Engineer: An arginine near the C-terminus stands out at this site on our target, a bacterial CENP-V/GFA domain-containing protein.

The target sequence is: MKIEGGCYCGDVRYESTGEPTAAIQCHCRECQYITGGNPNAIMIVPADGFRFTKGEPKAFARSDLERPVTRLFCPTCGTAIGTRTPNRPDSFIIKIGTLDDPSIYKPQAAIFTIDRQPFHHIPDGLPQFERRAG

The starting antibody Fv is: VH: QVQLQQSGPRLVRPSQTLSLTCAISGDSISNVDALWSWIRQSPSRGLEWLGRTYPFNPLANKYAVSVESRITVNPDTSRNQFTLQLNSVTPEDTALYYCAREGSDDERINGEFYWGQGTLVTVSS VL: QSALTQPASVSGSPGQSITISCTGTSSDIGSSNYVHWYQQHPDKAPKVLLYEVNRRASGVSSRFSGSKSGNTASLTISGLQAEDQADYHCQSLSKGGRYVFGGGTKLTVL

Co-folded model of the target and the binder:
């Protein structure tokens, strides 16, 4: 499956080949900061099939954490592109708003629902996990 | 506590399909921080990672090149288990088979693999 | 088929230090931060010693340490003890998203 996307201004572009491994709605507080308060809608794709095709994103990782998530964003327009996490070295995590066709996103689970705000919507029947399962 | 309990036949005839099941307790197969895999070990080949399943999209499953034409790993979310199917077996497939949970950064879990008990499968006529 | 290369056997006397090497390609080792080491005693499943090159698993003695330089990862056991006699396996997450194992090293404590 080939997926293309990029930032709002067009300076940073990417492509992903291979099958997405999951589509998730994350309610954690960190995600709320990134989205401006909403749950974070993400698609997890194989890292070995993901590459930037135009421009370079800027990276941010909290220096006060031992194993921080690395957040990638467009330095021109600020669009959040995706993340890398040490927990999933085989994966890149795409923010679905950057997809050329966001309609391919179909959430399969809601995670970190312990942080859910009253205004967050979780579709009926969607499996929910207070944190990551386990 | 997470436990992986394996089941399946221990003797398989050449050319048949080897089928093993791994039942998960203490965790969910749908845990997005975990991946579920099969590994085997033989005296001649040592440890071999065979492949992993992504329960949310098994089309994304990744398999070792050496077996990719013969292997299928099927998740079963309703039973909280996953299966190995290895087609067209030969005596070279005789091995101790393990299921495992891959890659969790939970500080209560030591290491990248949480192993099942192992099942010795013999392939012979 | 190319797995990671380990010496087939290593030996040492109690109290000595030994090092087990694990060599691969740039795709298998050089570019990977996900090199792991397992200890396996007879008739038991492998048990993780080190993960992510040099991080000790919970409960693992500081006598076990790890490093990586170029395409070679190393496990060092200092202060060798009789119970260290076991098989040792290296593993790496290769660039293609597949795990690969070394052939294993039998450590004999003399």
């Amino acid at each position: 499956m080939k997926i293309e996307g990029g930032c709002y201004c067009g300076d940073v572009r990417y492509e992903s080949t291979g099958e997405p491994t999951a589509a998730i709605q994350c309610h954690c507080r960190e995600c709320q900061y990134i989205t401006g308060g909403n749950p974070n809608a993400i698609m997890i794709v194989p890292a070995d099939g993901f590459r930037f095709t135009k421009g370079e994103p800027k990276a941010f990782a909290r220096s006060d954490l031992e194993r921080p998530v690395t957040r990638l964003f467009c330095p021109t327009c600020g669009t959040a592109i995706g993340t890398r996490t040490p927990n999933r070295p085989d994966s890149f995590i795409i923010k679905i708003g950057t997809l050329d066709d966001p309609s391919i996103y179909k959430p399969q689970a809601a995670i970190f629902t312990i942080d859910r705000q009253p205004f967050h919507h979780i579709p009926d029947g969607l499996p929910q996990f207070e944190r990551r399962a386990g | 506590q997470v436990q992986l309990q394996q089941s399946g036949p221990r003797l398989v005839r050449p050319s048949q399909t080897l089928s093993l099941t791994c039942a998960i307790s203490g965790d969910s197969i749908s845990n997005v921080d975990a991946l579920w895999s099969w590994i085997r070990q033989s005296p001649s080949r040592g440890l071999e990672w065979l492949g992993r399943t992504y329960p949310f999209n098994p089309l994304a499953n990744k398999y070792a090149v050496s077996v990719e034409s013969r292997i299928t790993v099927n998740p079963d979310t309703s039973r909280n288990q996953f299966t190995l199917q290895l087609n067209s077996v030969t005596p070279e497939d005789t091995a101790l088979y393990y299921c495992a949970r891959e890659g969790s950064d939970d500080e209560r879990i030591n290491g990248e693999f949480y192993w099942g008990q192992g099942t010795l499968v013999t392939v012979s006529s | 088929q190319s797995a990671l290369t380990q010496p087939a056997s290593v030996s040492g006397s109690p109290g000595q230090s030994i090092t087990i090497s694990c060599t691969g390609t740039s795709s298998d080792i050089g570019s990977s931060n996900y090199v792991h080491w397992y200890q396996q005693h007879p008739d038991k499943a492998p048990k993780v010693l080190l993960y992510e090159v040099n991080r000790r698993a919970s409960g693992v003695s500081s006598r076990f340490s790890g490093s990586k330089s170029g395409n070679t990862a190393s496990l060092t056991i200092s202060g060798l003890q009789a119970e260290d006699q076991a098989d040792y396996h290296c593993q790496s997450l290769s660039k293609g998203g597949r795990y690969v194992f070394g052939g294993g090293t039998k450590l004999t404590v003399l």

Analyst: That is target Arg132, which forms a salt bridge with heavy-chain Asp33. Numbering runs sequentially along each chain, without an antibody scheme. All structures and outcomes here are computed, not measured.

Engineer: Each step is compared with the parent sequence, the best so far. Would heavy-chain S104V mature affinity?

Analyst: No, it is predicted to erode affinity sharply. Heavy-chain Ser104, in CDR-H3, has no steady target contact, and the variant has no reliable pose, so contacts don't explain the loss.

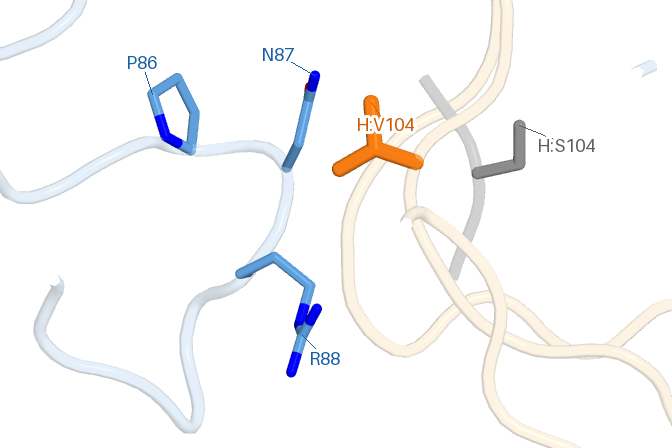
Heavy-chain S104V on the parent's pose, with the old side chain gray, the new one orange, and target Pro86, Asn87 and Arg88 blue. Each close-up shows one of several predicted models, with close polar atoms joined by dashes; the text follows the consensus of the predictions, so the two can differ.

Engineer: Is the variant with heavy-chain V32A and Y54R stronger or weaker?

Analyst: Much weaker, as modelled, with no dependable pose. In the parent, heavy-chain Val32 in CDR-H1 rests against target Ile24, and its backbone hydrogen-bonds to Arg88. Heavy-chain Tyr54 in CDR-H2 meets target Thr21 and hydrogen-bonds to Asp90. Shrinking the valine or losing the ring could cost packing, but the two effects can't be separated.

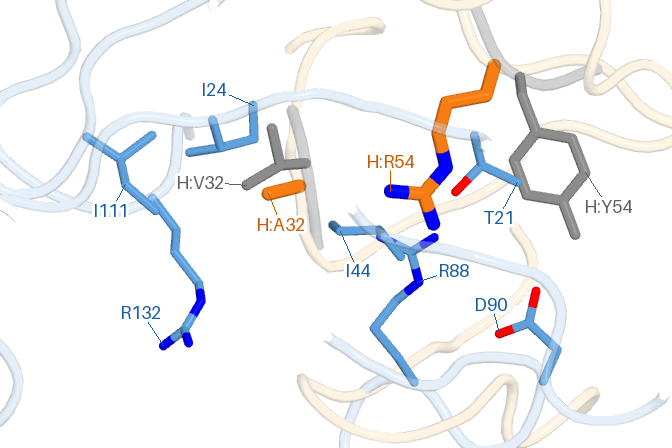
Heavy-chain V32A and Y54R on the parent's pose, near target Thr21, Ile24, Arg88 and Asp90.

Engineer: How's binding affected by light-chain Y34L and R55L?

Analyst: Very negatively, the prediction says. Light-chain Tyr34 in CDR-L1 lies against target Pro89, while light-chain Arg55 in CDR-L2 pairs with target Glu66, despite the like charge of Arg67 nearby. The variant can't be placed reliably, but leucines offer neither ring nor charge, and either loss could matter.

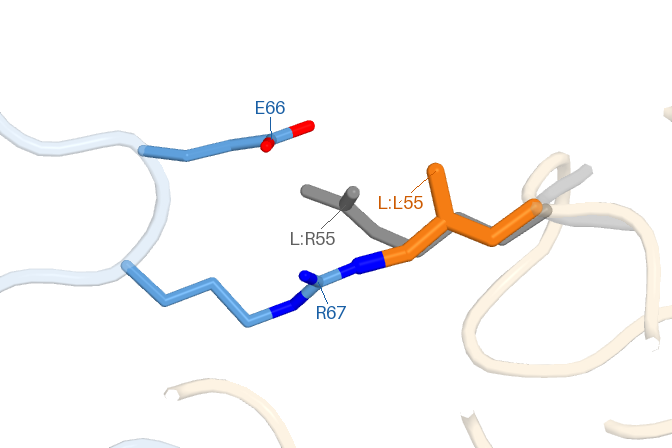
Light-chain R55L beside target Glu66 and Arg67.

Engineer: What do heavy-chain N57M and L59H do to complex formation?

Analyst: It is predicted to be strongly disfavoured, with the new contacts uncertain. In CDR-H2, heavy-chain Asn57 hydrogen-bonds to target Glu19 and the Pro20 backbone, and touches Thr21. Heavy-chain Leu59 leans on that same glutamate, so both substitutions may disturb the hold on one target loop.

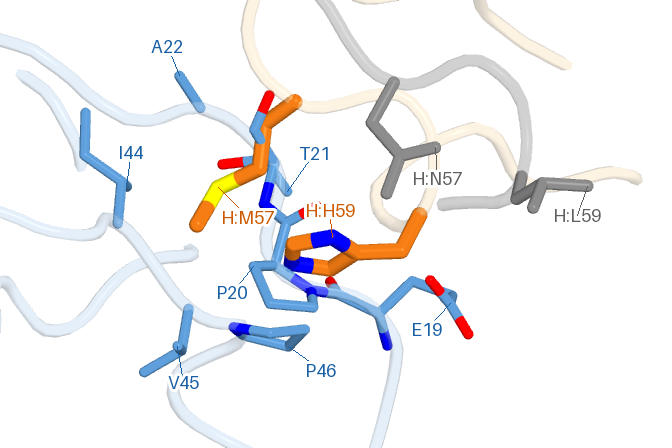
Heavy-chain N57M and L59H on the parent's pose, near target Glu19, Pro20 and Thr21.

Engineer: If we make heavy-chain F56N, do we lose affinity?

Analyst: Yes, predicted affinity falls steeply. Heavy-chain Phe56 in CDR-H2 nestles among target Ala22, Ile24, Gln108 and Ala109, with a backbone hydrogen bond to Gln108. No clear pose emerges for the variant, but a small polar amide probably can't cover this largely nonpolar patch.

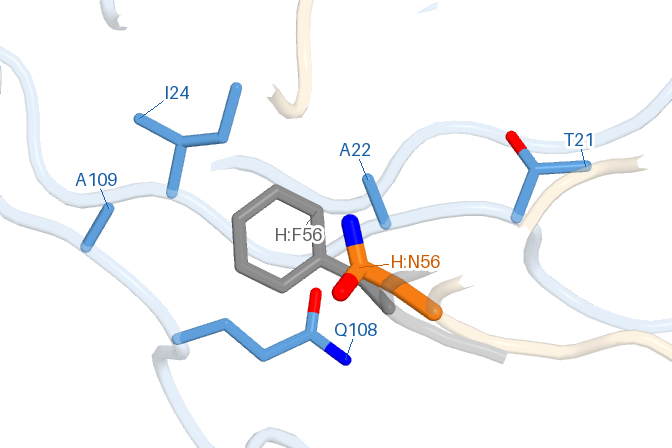
Heavy-chain F56N among target Ala22, Ile24, Gln108 and Ala109.

Engineer: Does heavy-chain N31V make the association less stable?

Analyst: Yes, far less stable in the model. Heavy-chain Asn31 in CDR-H1 touches only target Ala133, which hardly explains so large a loss, and the variant's placement is unresolved. Branched valine may suit the loop's shape poorly.

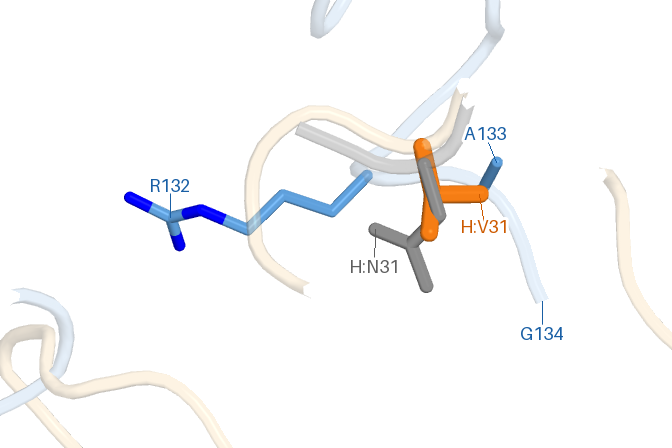
Heavy-chain N31V on the parent's pose, near target Arg132, Ala133 and Gly134.

Engineer: Would heavy-chain N31D with Y54F count as affinity-maturing?

Analyst: No, computed affinity erodes badly, and no trustworthy pose remains. Phenylalanine lacks the hydroxyl that tyrosine can offer target Asp90, while aspartate adds a charge near target Ala133. This pair alone can't tell us which matters.

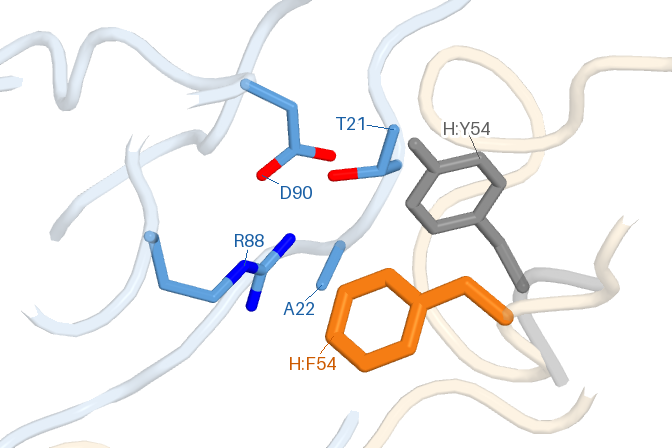
Heavy-chain Y54F on the parent's pose, near target Thr21, Arg88 and Asp90.

Engineer: Is heavy-chain N57M alone stronger or weaker than the parent sequence?

Analyst: It is predicted to be far weaker, even with heavy-chain Leu59 intact. Its pose is uncertain, but methionine can't reproduce the amide's hydrogen bonding, which suggests that target Glu19 and the Pro20 backbone need a polar partner.

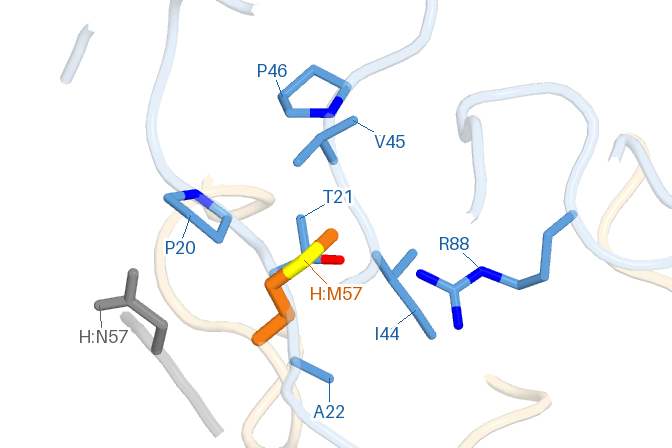
Heavy-chain N57M on the parent's pose, near target Pro20, Thr21 and Ala22.

Engineer: How's binding affected by heavy-chain N31D alone?

Analyst: Predicted binding suffers greatly, again without a settled pose. Aspartate is about the size of asparagine, so both a charged mimic and nonpolar valine fare poorly beside target Ala133. The neutral amide may be what matters. The earlier pair's loss therefore can't be pinned on heavy-chain Y54F.

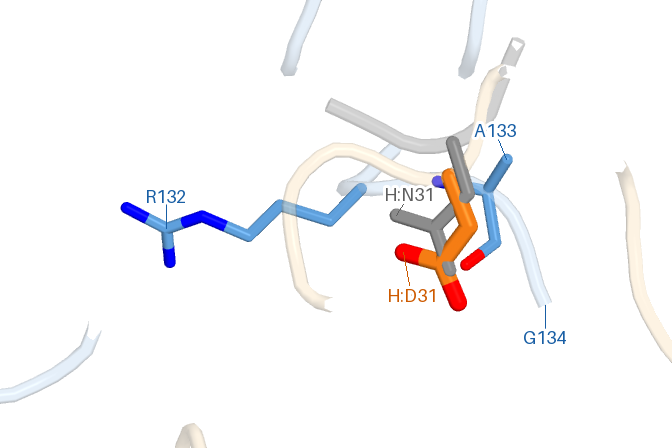
Heavy-chain N31D on the parent's pose, near target Arg132, Ala133 and Gly134.

Engineer: The parent sequence is still the start. Predict the effect of heavy-chain S104V with I109N on complex formation.

Analyst: It is predicted to be strongly favoured, and this becomes the parent sequence. Neither CDR-H3 position has a steady contact beforehand. Now heavy-chain Val104 lies against target Arg67, and heavy-chain Leu35 meets target Arg88, though heavy-chain Asn109 holds no steady contact. Since the valine alone does badly, I109N makes the difference in this background, perhaps by reshaping the loop. Its effect without the valine is unknown.

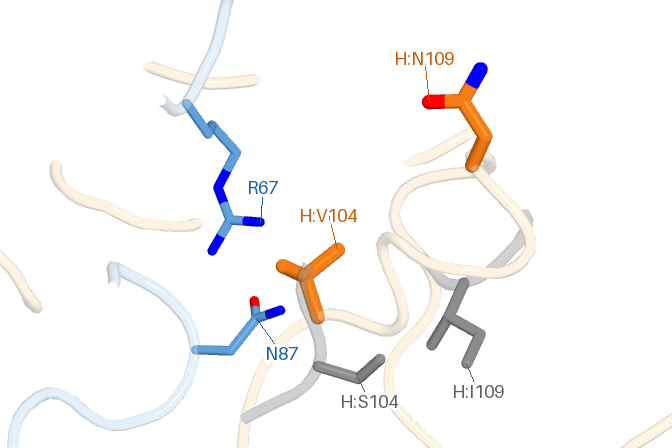
Heavy-chain S104V and I109N near target Arg67 and Asn87, with the old binder overlaid on the new pose.

Engineer: If we make heavy-chain Y54H, do we lose affinity?

Analyst: Yes, a large drop is predicted. Heavy-chain Tyr54 now presses against target Thr21 and Asp90, hydrogen-bonding to the latter. The variant's geometry is unclear, but histidine may be too short to serve both.

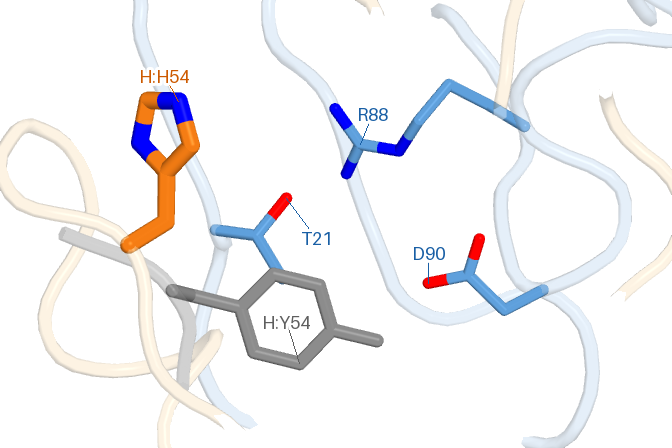
Heavy-chain Y54H on the parent's pose, near target Thr21, Arg88 and Asp90.

Engineer: Does heavy-chain V32Y make the association less stable?

Analyst: Yes, it is expected to be much less stable, with no convincing pose. Valine fits against target Ile24 while its backbone bonds to Arg88. Tyrosine probably overcrowds that space.

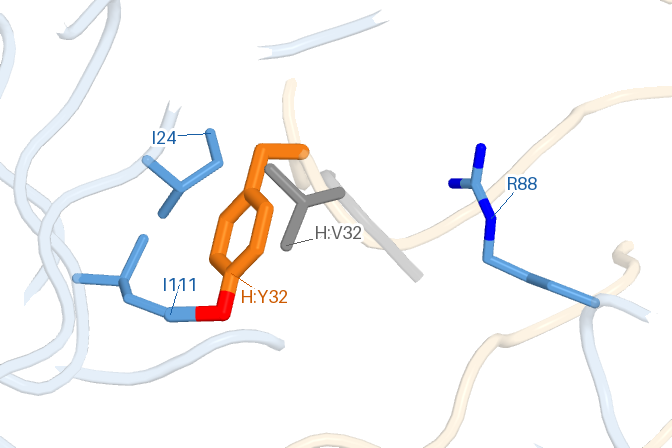
Heavy-chain V32Y beside target Ile24, Arg88 and Ile111.

Engineer: Would heavy-chain G111L with light-chain G96T mature affinity?

Analyst: Yes, predicted affinity improves, and both carry forward. In CDR-H3, the leucine grazes target Arg67, where glycine has no steady contact. In CDR-L3, the threonine only brushes target Asp48, as its predecessor does. Elsewhere, heavy-chain Arg52 gains packing and a salt bridge with target Asp90, and heavy-chain Val104 reaches target Asn87, while heavy-chain Leu35 leaves target Arg88. Replacing glycines may stiffen the loops, but neither substitution earns separate credit.

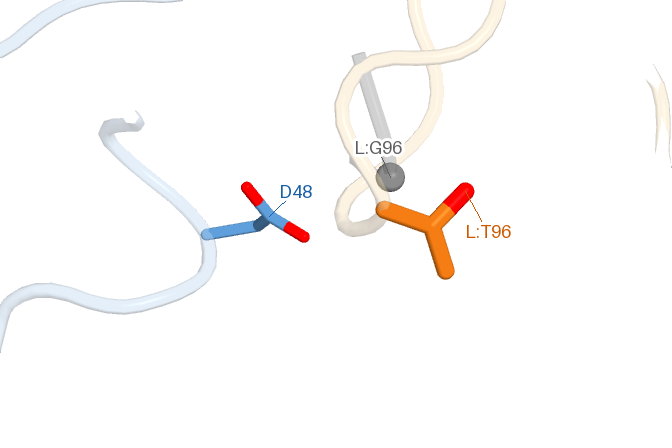
Light-chain G96T beside target Asp48.

Engineer: Is the heavy-chain S30L variant stronger or weaker?

Analyst: Stronger, by prediction, so it becomes the parent sequence. The CDR-H1 serine only skims target Ala133 and Gly134, whereas leucine settles against target Phe129, plausibly burying nonpolar surface. Heavy-chain Val32 also gains contact with target Ile111 and Arg132. Heavy-chain Arg52 loses its packing against target Asp90 but keeps the salt bridge.

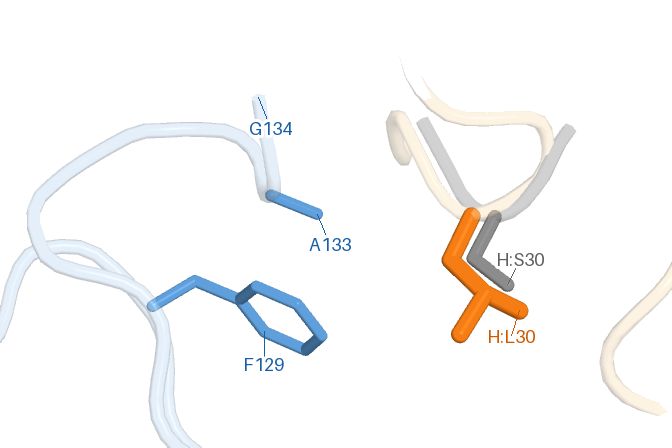
Heavy-chain S30L beside target Phe129, Ala133 and Gly134.

Engineer: How's binding affected by heavy-chain N109H with light-chain T96I?

Analyst: Negatively, as modelled, so the parent sequence stays. By now heavy-chain Asn109 hydrogen-bonds to target Arg132 and, through its backbone, to Arg67. Histidine keeps only the backbone bond. The light-chain isoleucine, like threonine, scarcely reaches target Asp48. Heavy-chain Val32 loses its packing against target Arg132, while light-chain Leu93 gains contact with target Asp90. A looser grip on Arg132 may be responsible, though neither substitution is isolated.

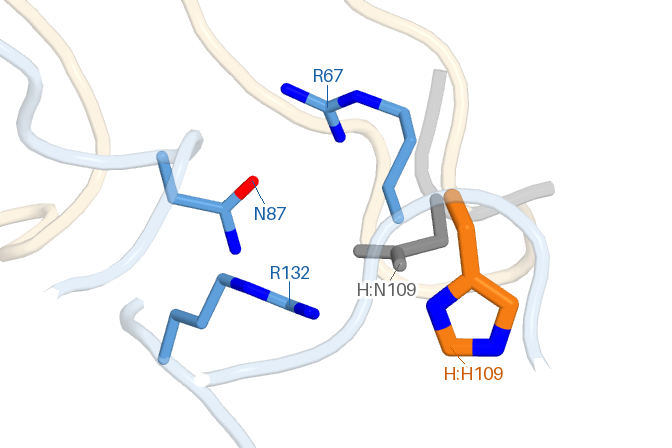
Heavy-chain N109H beside target Arg67, Asn87 and Arg132.

Engineer: Which design is best overall?

Analyst: The one carrying heavy-chain S30L, S104V, I109N and G111L with light-chain G96T. It is predicted to bind far better than the start, with a confidently modelled interface.

Its sequence is: VH: QVQLQQSGPRLVRPSQTLSLTCAISGDSILNVDALWSWIRQSPSRGLEWLGRTYPFNPLANKYAVSVESRITVNPDTSRNQFTLQLNSVTPEDTALYYCAREGVDDERNNLEFYWGQGTLVTVSS VL: QSALTQPASVSGSPGQSITISCTGTSSDIGSSNYVHWYQQHPDKAPKVLLYEVNRRASGVSSRFSGSKSGNTASLTISGLQAEDQADYHCQSLSKTGRYVFGGGTKLTVL

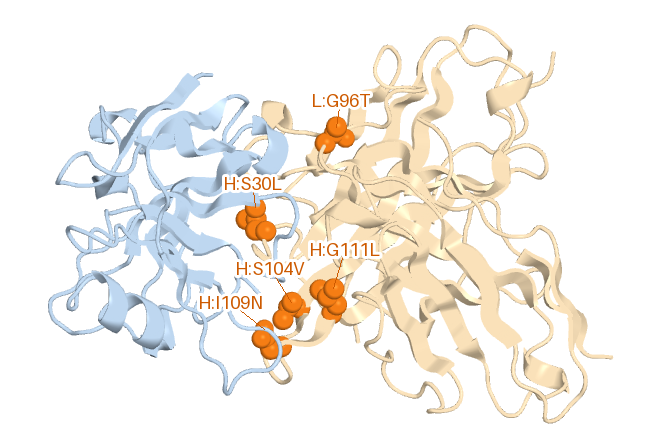
The final complex, with the target pale blue, the binder pale orange, and side chains that differ from the start as orange spheres.

Engineer: What does this target want from a binder?

Analyst: The predictions favour nonpolar side chains of fitting size: heavy-chain Phe56 and compact Val32 around target Ile24, and heavy-chain Leu30 against target Phe129. They favour hydrogen bonds from heavy-chain Tyr54 and Asn57 to target Asp90 and Glu19, respectively, and heavy-chain Val104 together with Asn109 near target Arg132.

Charges pair up around these: heavy-chain Asp33, Arg52 and Lys62 with target Arg132, Asp90 and Asp48, and light-chain Glu52 and Arg55 with target Arg67 and Glu66. Light-chain Tyr34 covers target Pro89. None of these is varied alone.

On the heavy chain, the predictions argue against bulk at 32, a small polar residue at 56, histidine at 54, replacing the amides at 31 and 57, and valine at 104 while isoleucine remains at 109.